# Design review: a minibinder against an HNH nuclease domain-containing protein

The starting design was a 63-residue, four-helix minibinder, modelled against an HNH nuclease domain-containing protein. Every structure and binding outcome described here came from computation, and none from experiment.

Target sequence: MGLTQEVLKELLRYDDNTGKLYWAERPRKYFNSGLHYKSWNTGFSGKEVFLYKGRLGYLKLKIFKKQYNAHRLIWLFVYGKHASSIGHINRDKTDNRISNLRDVTHAENMKNRGKFKNNTSGHTGVYFHKPSKKWQARIMVNRKNKILGLFEHIEDAAKAREAASKDFGFVV

Starting binder sequence: MLEEIKKQYEKYLENDELEKADKLMKKVLKSYGISSELAEVLTESVADLSKTIEFVEEIKKNQ

Predicted starting complex, target first:
């Protein structure tokens, strides 16, 4: 059994503006002695959690001798439930702001490992444009990509794509 | 030196070799005179070797 939201909130604090994790003051019940309780909290309570990159490029942390992907623990911390697959909307695996995380299917994640221009946003025809740090909406018509625009918010790009899909007779 | 140990430790973490990383950290902590019990507590949830060494040096500094 993995960690619960309740336990995570006892162990961690999360800054949703930066995506950073910090150690909370850890309750005495997690220690065998008062000396260890005081030692650990003196050293680490309030400090930023050390995150390290794993083999797949995700940021990881260690809790109670086990490694976890930080973005999955953040999802559980914020929403109180698991997701089958969680992706980074802007494709930056180090950007763990909750606004940059979304529940995606395994199939969409597998498409992103190939050569195809597969969608990781979870919205058809919506892609993060790294140079502008905006969301680009695109639609393929007559074997040509038509750029619908660049948008500050993913929802606006998705609306534009859906509207274009209706104009060309596609159903979302 | 310590820099080489840090590089090896970070490589273990990157390659998902947590058990080897933990063994290496405990070995370092023992060389600083940290009890096996405290070393176990620290390595349960802390993966920052440099910060851990700084902390234990502060403890060892005095009484």
């Amino acid at each position: 059994m993995g960690l619960t939201q309740e336990v995570l909130k006892e162990l961690l604090r999360y800054d949703d503006n930066t995506g950073k994790l910090y150690w909370a003051e850890r309750p005495r019940k997690y220690f065998n002695s008062g000396l260890h309780y005081k030692s650990w909290n003196t050293g680490f309570s309030g400090k930023e959690v050390f995150l390290y990159k794993g083999r797949l490029g995700y940021l990881k942390l260690k809790i109670f001798k086990k490694q976890y992907n930080a973005h999955r623990l953040i999802w559980l911390f914020v929403y109180g439930k698991h997701a089958s697959s969680i992706g980074h909307i802007n494709r930056d695996k180090t950007d763990n702001r909750i606004s940059n995380l979304r529940d995606v299917t395994h199939a969409e994640n597998m498409k992103n490992r190939g050569k195809f221009k597969n969608n990781t946003s979870g919205h058809t025809g919506v892609y993060f444009h790294k140079p502008s740090k905006k969301w680009q909406a695109r639609i393929m018509v007559n074997r040509k990509n038509k750029i619908l625009g660049l948008f500050e918010h993913i929802e606006d790009a998705a609306k534009a794509r859906e509207a274009a899909s209706k104009d060309f007779g596609f159903v979302v | 030196m310590l820099e080489e140990i840090k590089k090896q430790y970070e490589k273990y973490l990157e390659n998902d070799e947590l058990e080897k990383a933990d063994k290496l950290m405990k070995k370092v902590l023992k060389s600083y005179g940290i009890s096996s019990e405290l070393a176990e507590v620290l390595t349960e949830s802390v993966a920052d070797l440099s910060k851990t060494i700084e902390f234990v040096e502060e403890i060892k500094k005095n009484q």

The binder's third helix and the loop after it lay across a largely aromatic face of the target. Binder L38 and V41 rested on target H36, while binder S45, V46, A47 and D48 met target W23, F44, Y52 and F50, respectively. From the fourth helix, binder F55 covered target S39, G43 and F44. Nearer the start of the chain, binder L13 lay against target Y52, and binder L18 against target K62, K66 and Q67. Binder D16, D22 and E40 formed salt bridges with target K60, K62 and K65, respectively.

1. E14Q+L42F was probably a better binder than the start, according to the prediction. In the third helix, L42 had only grazed target W40 and F44, whereas phenylalanine settled against both and against target S39. A larger, flat side chain plausibly suited this aromatic patch. In the first helix, Q14 lacked the backbone hydrogen bond that E14 had made with target R55, while binder D16 gained a hydrogen bond to target Q67. Neither edit could be credited alone, and both were carried forward.

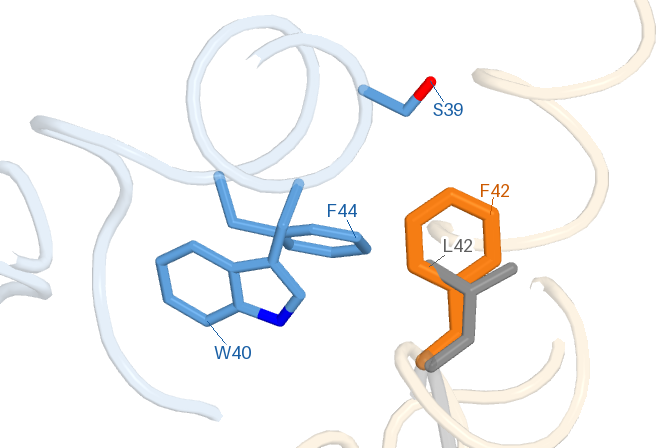
L42F is shown beside target S39, W40 and F44, with the old side chain gray, the new one orange and the target's residues blue. The close-ups each come from a single predicted structure, whose polar contacts are dashed; the description keeps to bonds found in a majority of the models.

2. What D16Y+F42K+A47F+F55H produced was far weaker predicted binding than the best design so far. The mutant could not be placed reliably on the target, so only the old contacts offered clues. D16Y removed the charge that had paired with target K60, and F42K put a charge where a ring had met target W40 and F44. A47F added bulk near target Y52, and F55H made the contact with target T42 and G43 more polar. Any of these could have contributed.

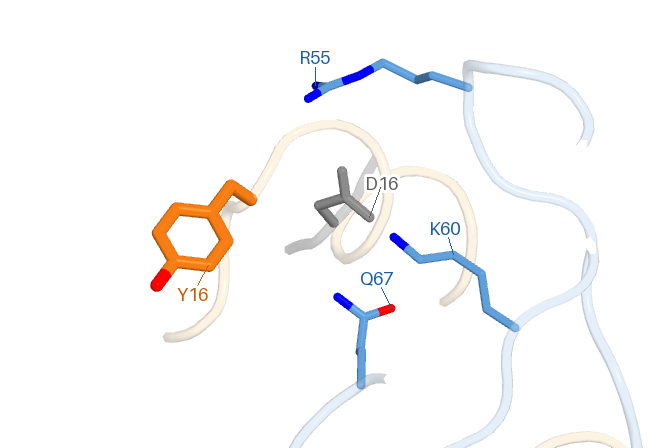
D16Y is shown with target R55, K60 and Q67, the mutant laid onto the earlier design's pose.

3. Incorporating L38F+E40S was predicted to reduce affinity. Both edits lay in the third helix. L38 had rested on target H36 and S39, but the ring met target L35 instead. Serine, short and uncharged, could not keep the salt bridge from E40 to target K65, and binder S45 also lost its hydrogen bond to target R26. Altered packing, lost polar contacts or both may have been responsible. The edits were dropped.

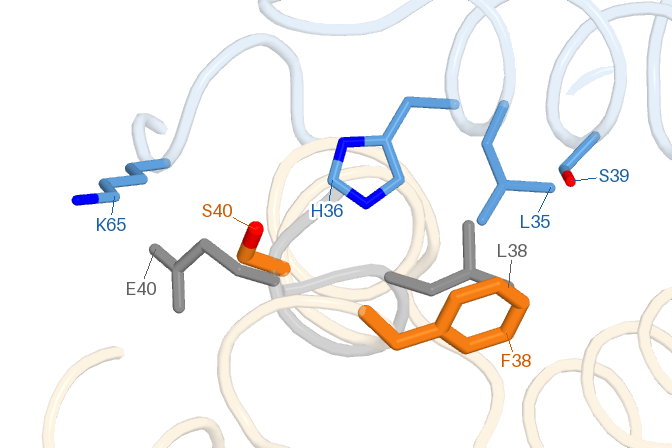
L38F+E40S is shown with target L35, H36, S39 and K65.

4. Mutant L18D+A47I, assessed against the target, showed a large loss in computed affinity. In the second helix, L18 had lain along target K62, K66 and Q67. Aspartate kept only Q67, forming a hydrogen bond to it while binder D16 lost its own. In the loop, I47 reached beyond target Y52 to K62 and Q67, so wider contact did not guarantee a better result. Lost nonpolar packing at 18 and crowding at 47 were both plausible causes.

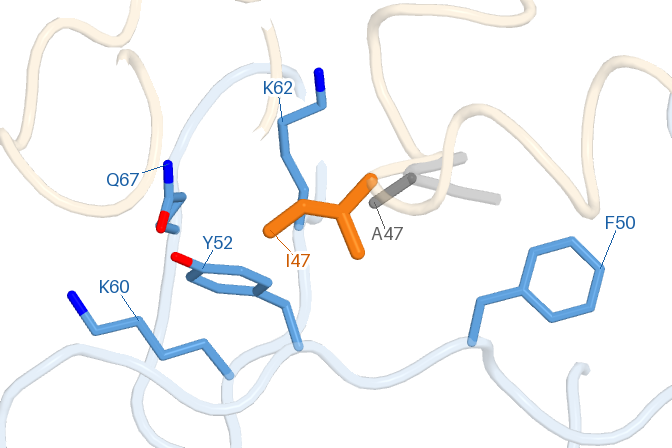
A47I is shown with target F50, Y52, K60, K62 and Q67.

5. With L18I+S45P+A47S+D48P, the binder was expected to outperform the best design so far. S45 had touched target W23 and hydrogen-bonded to target R26 and the F64 backbone. Proline gave up those bonds and nestled against target W23, W40 and F44. P48 kept the contact with target F50, S47 left target Y52, and I18 retained only target Q67. Proline rings pack well on aromatic faces and may also have stiffened the loop, though no edit was tested separately. All four were carried forward, despite the loss of the salt bridge between binder E40 and target K65.

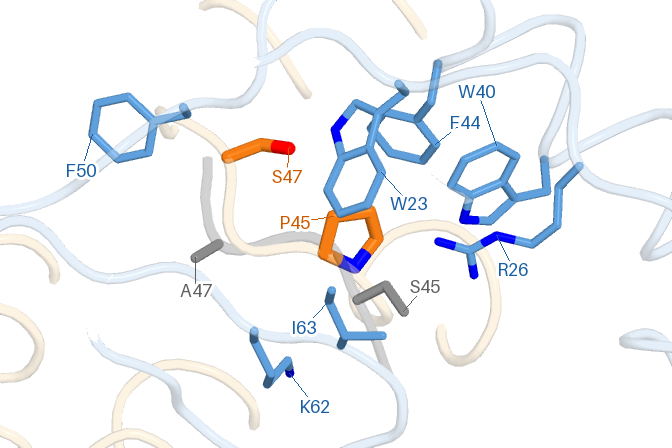
S45P+A47S is shown with target W23, R26, W40, F44, F50, K62 and I63.

6. When binding was modelled for Q14E+V41I, the mutant bound about as strongly as the best design so far. Both Q14 and E14 now bonded to target R55 through the backbone, which requires no particular side chain. I41 covered target H36, S39 and W40 just as valine had. Binder E44 exchanged its bonds to target R26, W40 and F64 for a hydrogen bond to target H36, with no evident net cost. The edits were not kept.

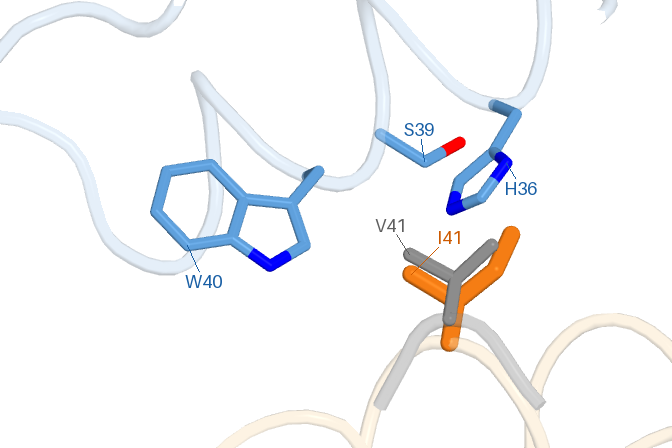
V41I is shown with target H36, S39 and W40.

7. F42L+E44Q+P45E+P48D was, by prediction, a much worse binder. At the end of the third helix, E44 had formed a salt bridge with target R26 and hydrogen bonds to target W40 and the F64 backbone. Neutral glutamine lost these and lay against target K65. E45 took over the bonds to target R26 and F64, but lacked proline's contact with target F44. L42 touched target F44, and D48 stayed on target F50. Replacing rigid prolines with charges beside aromatic rings may have cost more than the new polar bonds returned.

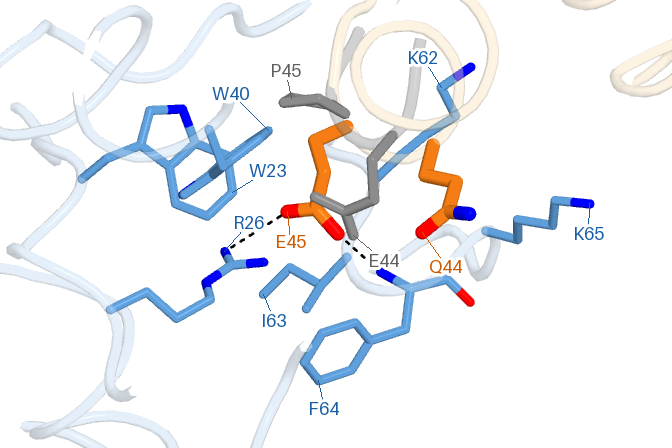
E44Q+P45E is shown with target W23, R26, W40, K62, I63, F64 and K65.

8. What I18Y+L38F yielded in the model was much weaker binding. Tyrosine met target Q67 as isoleucine had, and F38 added target S39 to the existing contact with target L35. The visible loss lay elsewhere, in the salt bridge from binder D16 to target K60. A bulky ring at 18 may have disturbed that neighbouring loop, but L38F had also appeared in an earlier losing mutant and could have shared the blame.

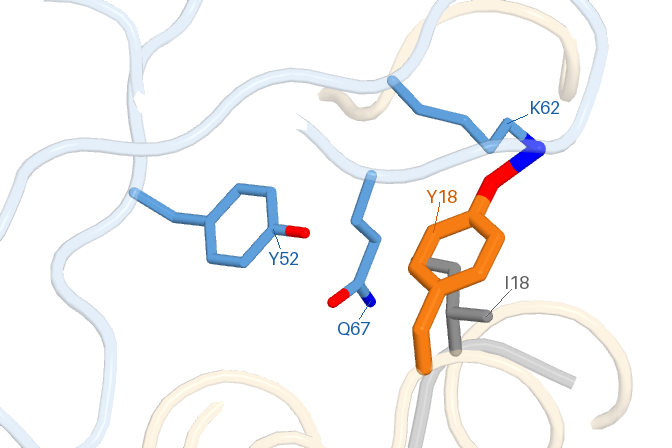
I18Y is shown with target Y52, K62 and Q67.

9. Incorporating F55L+I59Y was predicted to boost affinity. Both edits sat in the fourth helix. F55 had been resting on target T42 and G43, whereas leucine lay on G43 and F44, perhaps fitting more closely at the edge of the aromatic patch. Position 59 had no lasting contact with the target before or after, so any effect there was presumably indirect. Binder K51 came near target K47, a normally unfavorable pairing of positive charges. Both edits were carried forward.

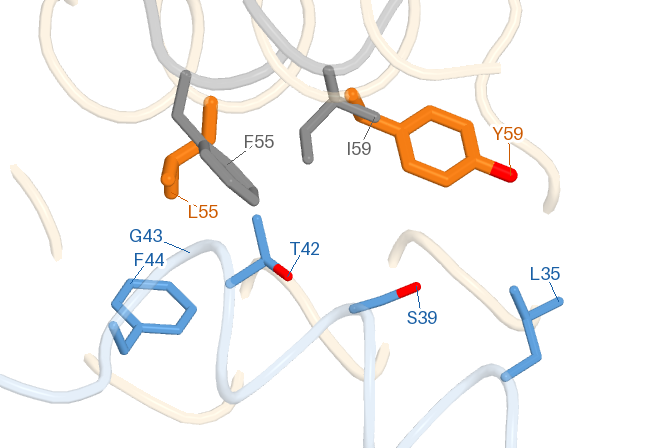
F55L+I59Y is shown with target L35, S39, T42, G43 and F44.

10. Mutant L13I+I18N+L38S+E44L registered a steep loss in predicted affinity. No dependable bound arrangement emerged. Leucine could not have reproduced the polar bonds from E44 to target R26, W40 and F64. The other edits reshaped the side chain on target Y52, made the one on target K62 and Q67 polar, and shortened one that had only brushed target S39. Their separate costs remained unknown.

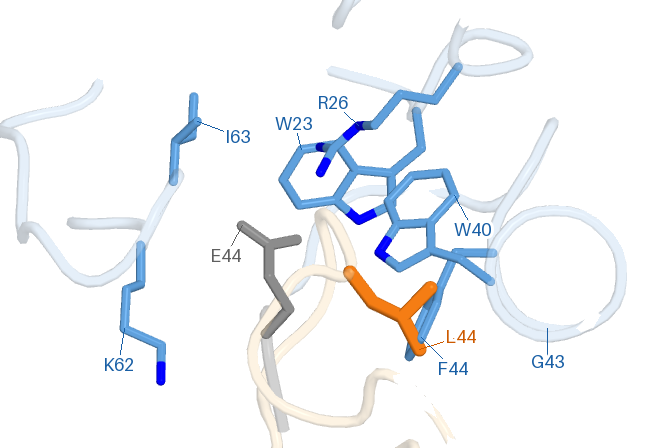
E44L is shown with target W23, R26, W40, G43, F44, K62 and I63, the mutant laid onto the earlier design's pose.

11. With L38F+V41R+F42I+L55K, the binder was expected to be poorer than the best design so far. V41 had fitted against target H36, S39 and W40, but arginine kept only H36. K55 gave up leucine's packing on target G43 and F44 and brought a positive charge near target K47. F38 found no stable partner, I42 only skimmed target F44, as F42 had, and binder E44 lost its salt bridge to target R26. Long, charged side chains seemed ill suited to these packing sites.

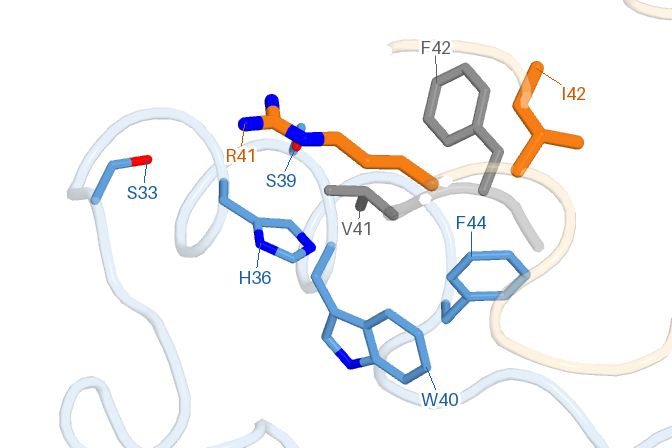
V41R+F42I is shown with target S33, H36, S39, W40 and F44.

12. In modelled binding, D16E+E37N held the target about as strongly as the best design so far. The longer E16 kept the hydrogen bonds to target R55 and Q67, and lay against target G54 and K60 in place of forming the K60 salt bridge. Position 37, in the third helix, made only glancing contact with target H36 either way. The new packing may have offset the lost bridge. Neither edit was retained.

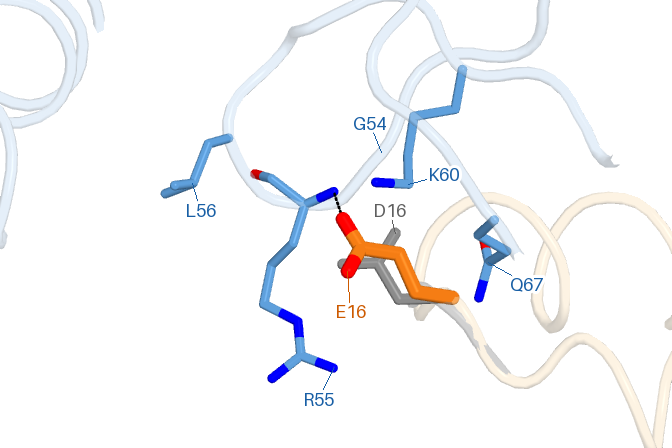
D16E is shown with target G54, R55, L56, K60 and Q67.

13. L38H+P45Y was computed to be a far worse binder. Tyrosine still met target W40 and F44 but lost target W23, and H38 made no persistent contact. Binder V41 also came away from target S39 and W40, and binder D16 lost its backbone bond to target Q67. This suggested that a large ring could not sit where compact proline had without shifting the binder, although L38H may have contributed.

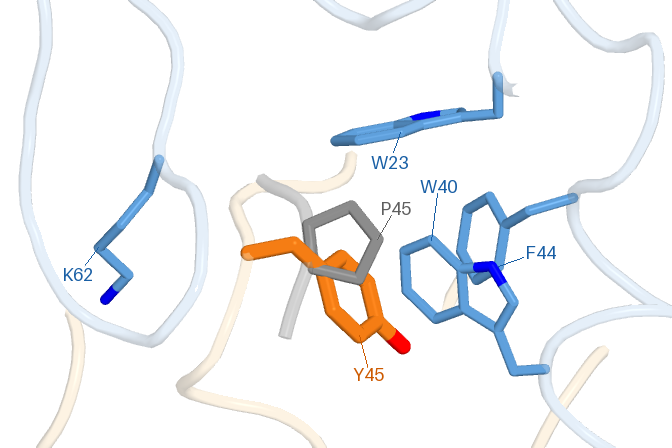
P45Y is shown with target W23, W40, F44 and K62.

14. What S47I+L55W produced was weaker predicted binding. Like serine, I47 scarcely reached target F44 and F50, so its added nonpolar surface gained little. W55 lost leucine's hold on target G43 and F44, and binder P45 parted from target W40. Tryptophan may have been too large for a site that had accommodated both leucine and phenylalanine.

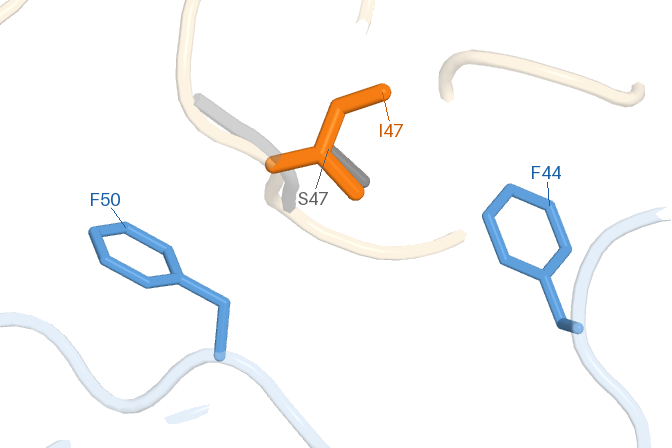
S47I is shown with target F44 and F50.

15. Incorporating L13M+D16N+I18Q+Y59Q was expected to reduce affinity sharply. The mutant's position on the target was too uncertain to assign contacts. D16N removed the charge facing target K60, I18Q put a polar group where isoleucine had met target K62 and Q67, and L13M offered target Y52 a more flexible partner. Y59 had made no regular contact. Several changes to the same part of the interface may have compounded one another.

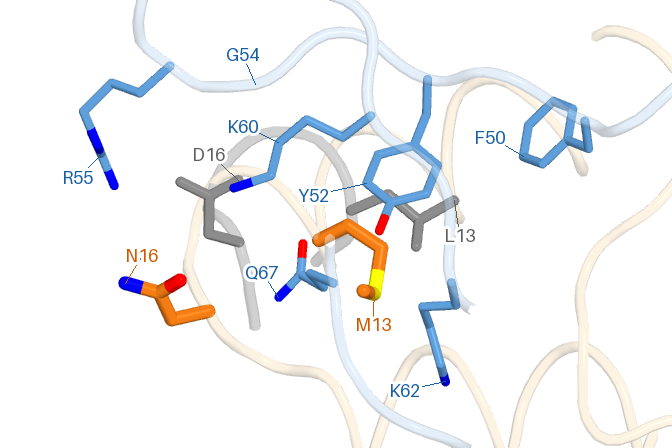
L13M+D16N is shown with target F50, Y52, G54, R55, K60, K62 and Q67.

16. Mutant L13W+E44F, evaluated against the target, showed a large loss in computed affinity. W13 remained on target Y52. F44 of the binder lay against target K65, giving up glutamate's bonds to target R26, W40 and F64, and binder D16 lost its backbone bond to target Q67. The missing polar network was a plausible cause, though mutant 6 had rearranged it without penalty while keeping the glutamate. Bulk at 13 may also have mattered.

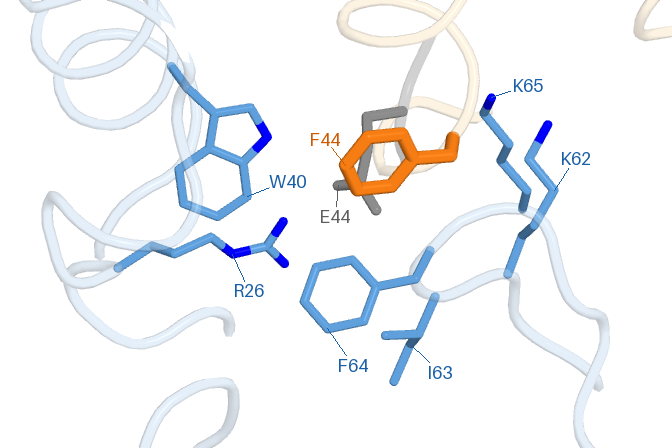
E44F is shown with target R26, W40, K62, I63, F64 and K65.

The best design overall was mutant 9, which carried E14Q+L18I+L42F+S45P+A47S+D48P+F55L+I59Y. It was predicted to bind far better than the start, and its interface was modelled with confidence.

Final binder sequence: MLEEIKKQYEKYLQNDEIEKADKLMKKVLKSYGISSELAEVFTEPVSPLSKTIELVEEYKKNQ

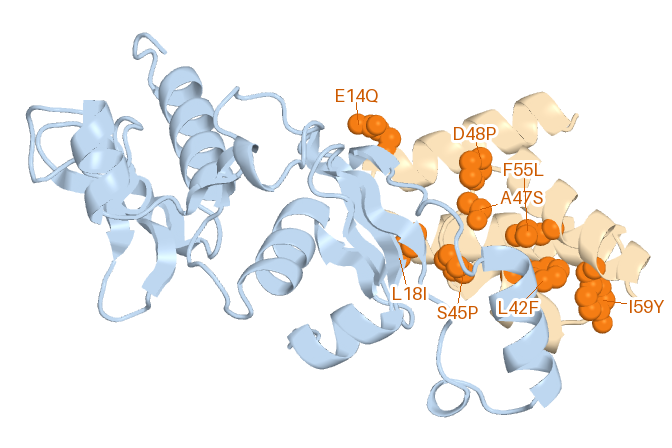
The whole final complex is shown with the target pale blue, the binder pale orange and the side chains that differ from the start as orange spheres.

On the target's aromatic face, the predictions favored compact nonpolar side chains: binder P45 on target W23, W40 and F44, binder V46 and P48 on target F50, valine or isoleucine at 41 on target H36, S39 and W40, and binder L55 on target G43 and F44. Binder F42 arrived in an improved mutant but ended with little direct contact. They also favored glutamate at 44 near target R26, an acidic residue at 16 near target R55 and K60, leucine at 13 on target Y52, and isoleucine or leucine at 18 along target K62 and Q67. Binder D22 and the backbone of T43, neither ever edited, also held target K62.

The predictions disfavored mutants that removed the acid at binder position 16 or 44, put positive charge at 41, 42 or 55, made 18 polar or aromatic, or placed tyrosine or glutamate at 45, a bulky residue at 47 or tryptophan at 55. Every mutant that replaced binder L13 or L38 also lost, although the light contacts of L38 did not explain why. Because edits always came in groups, each of these preferences remained an inference.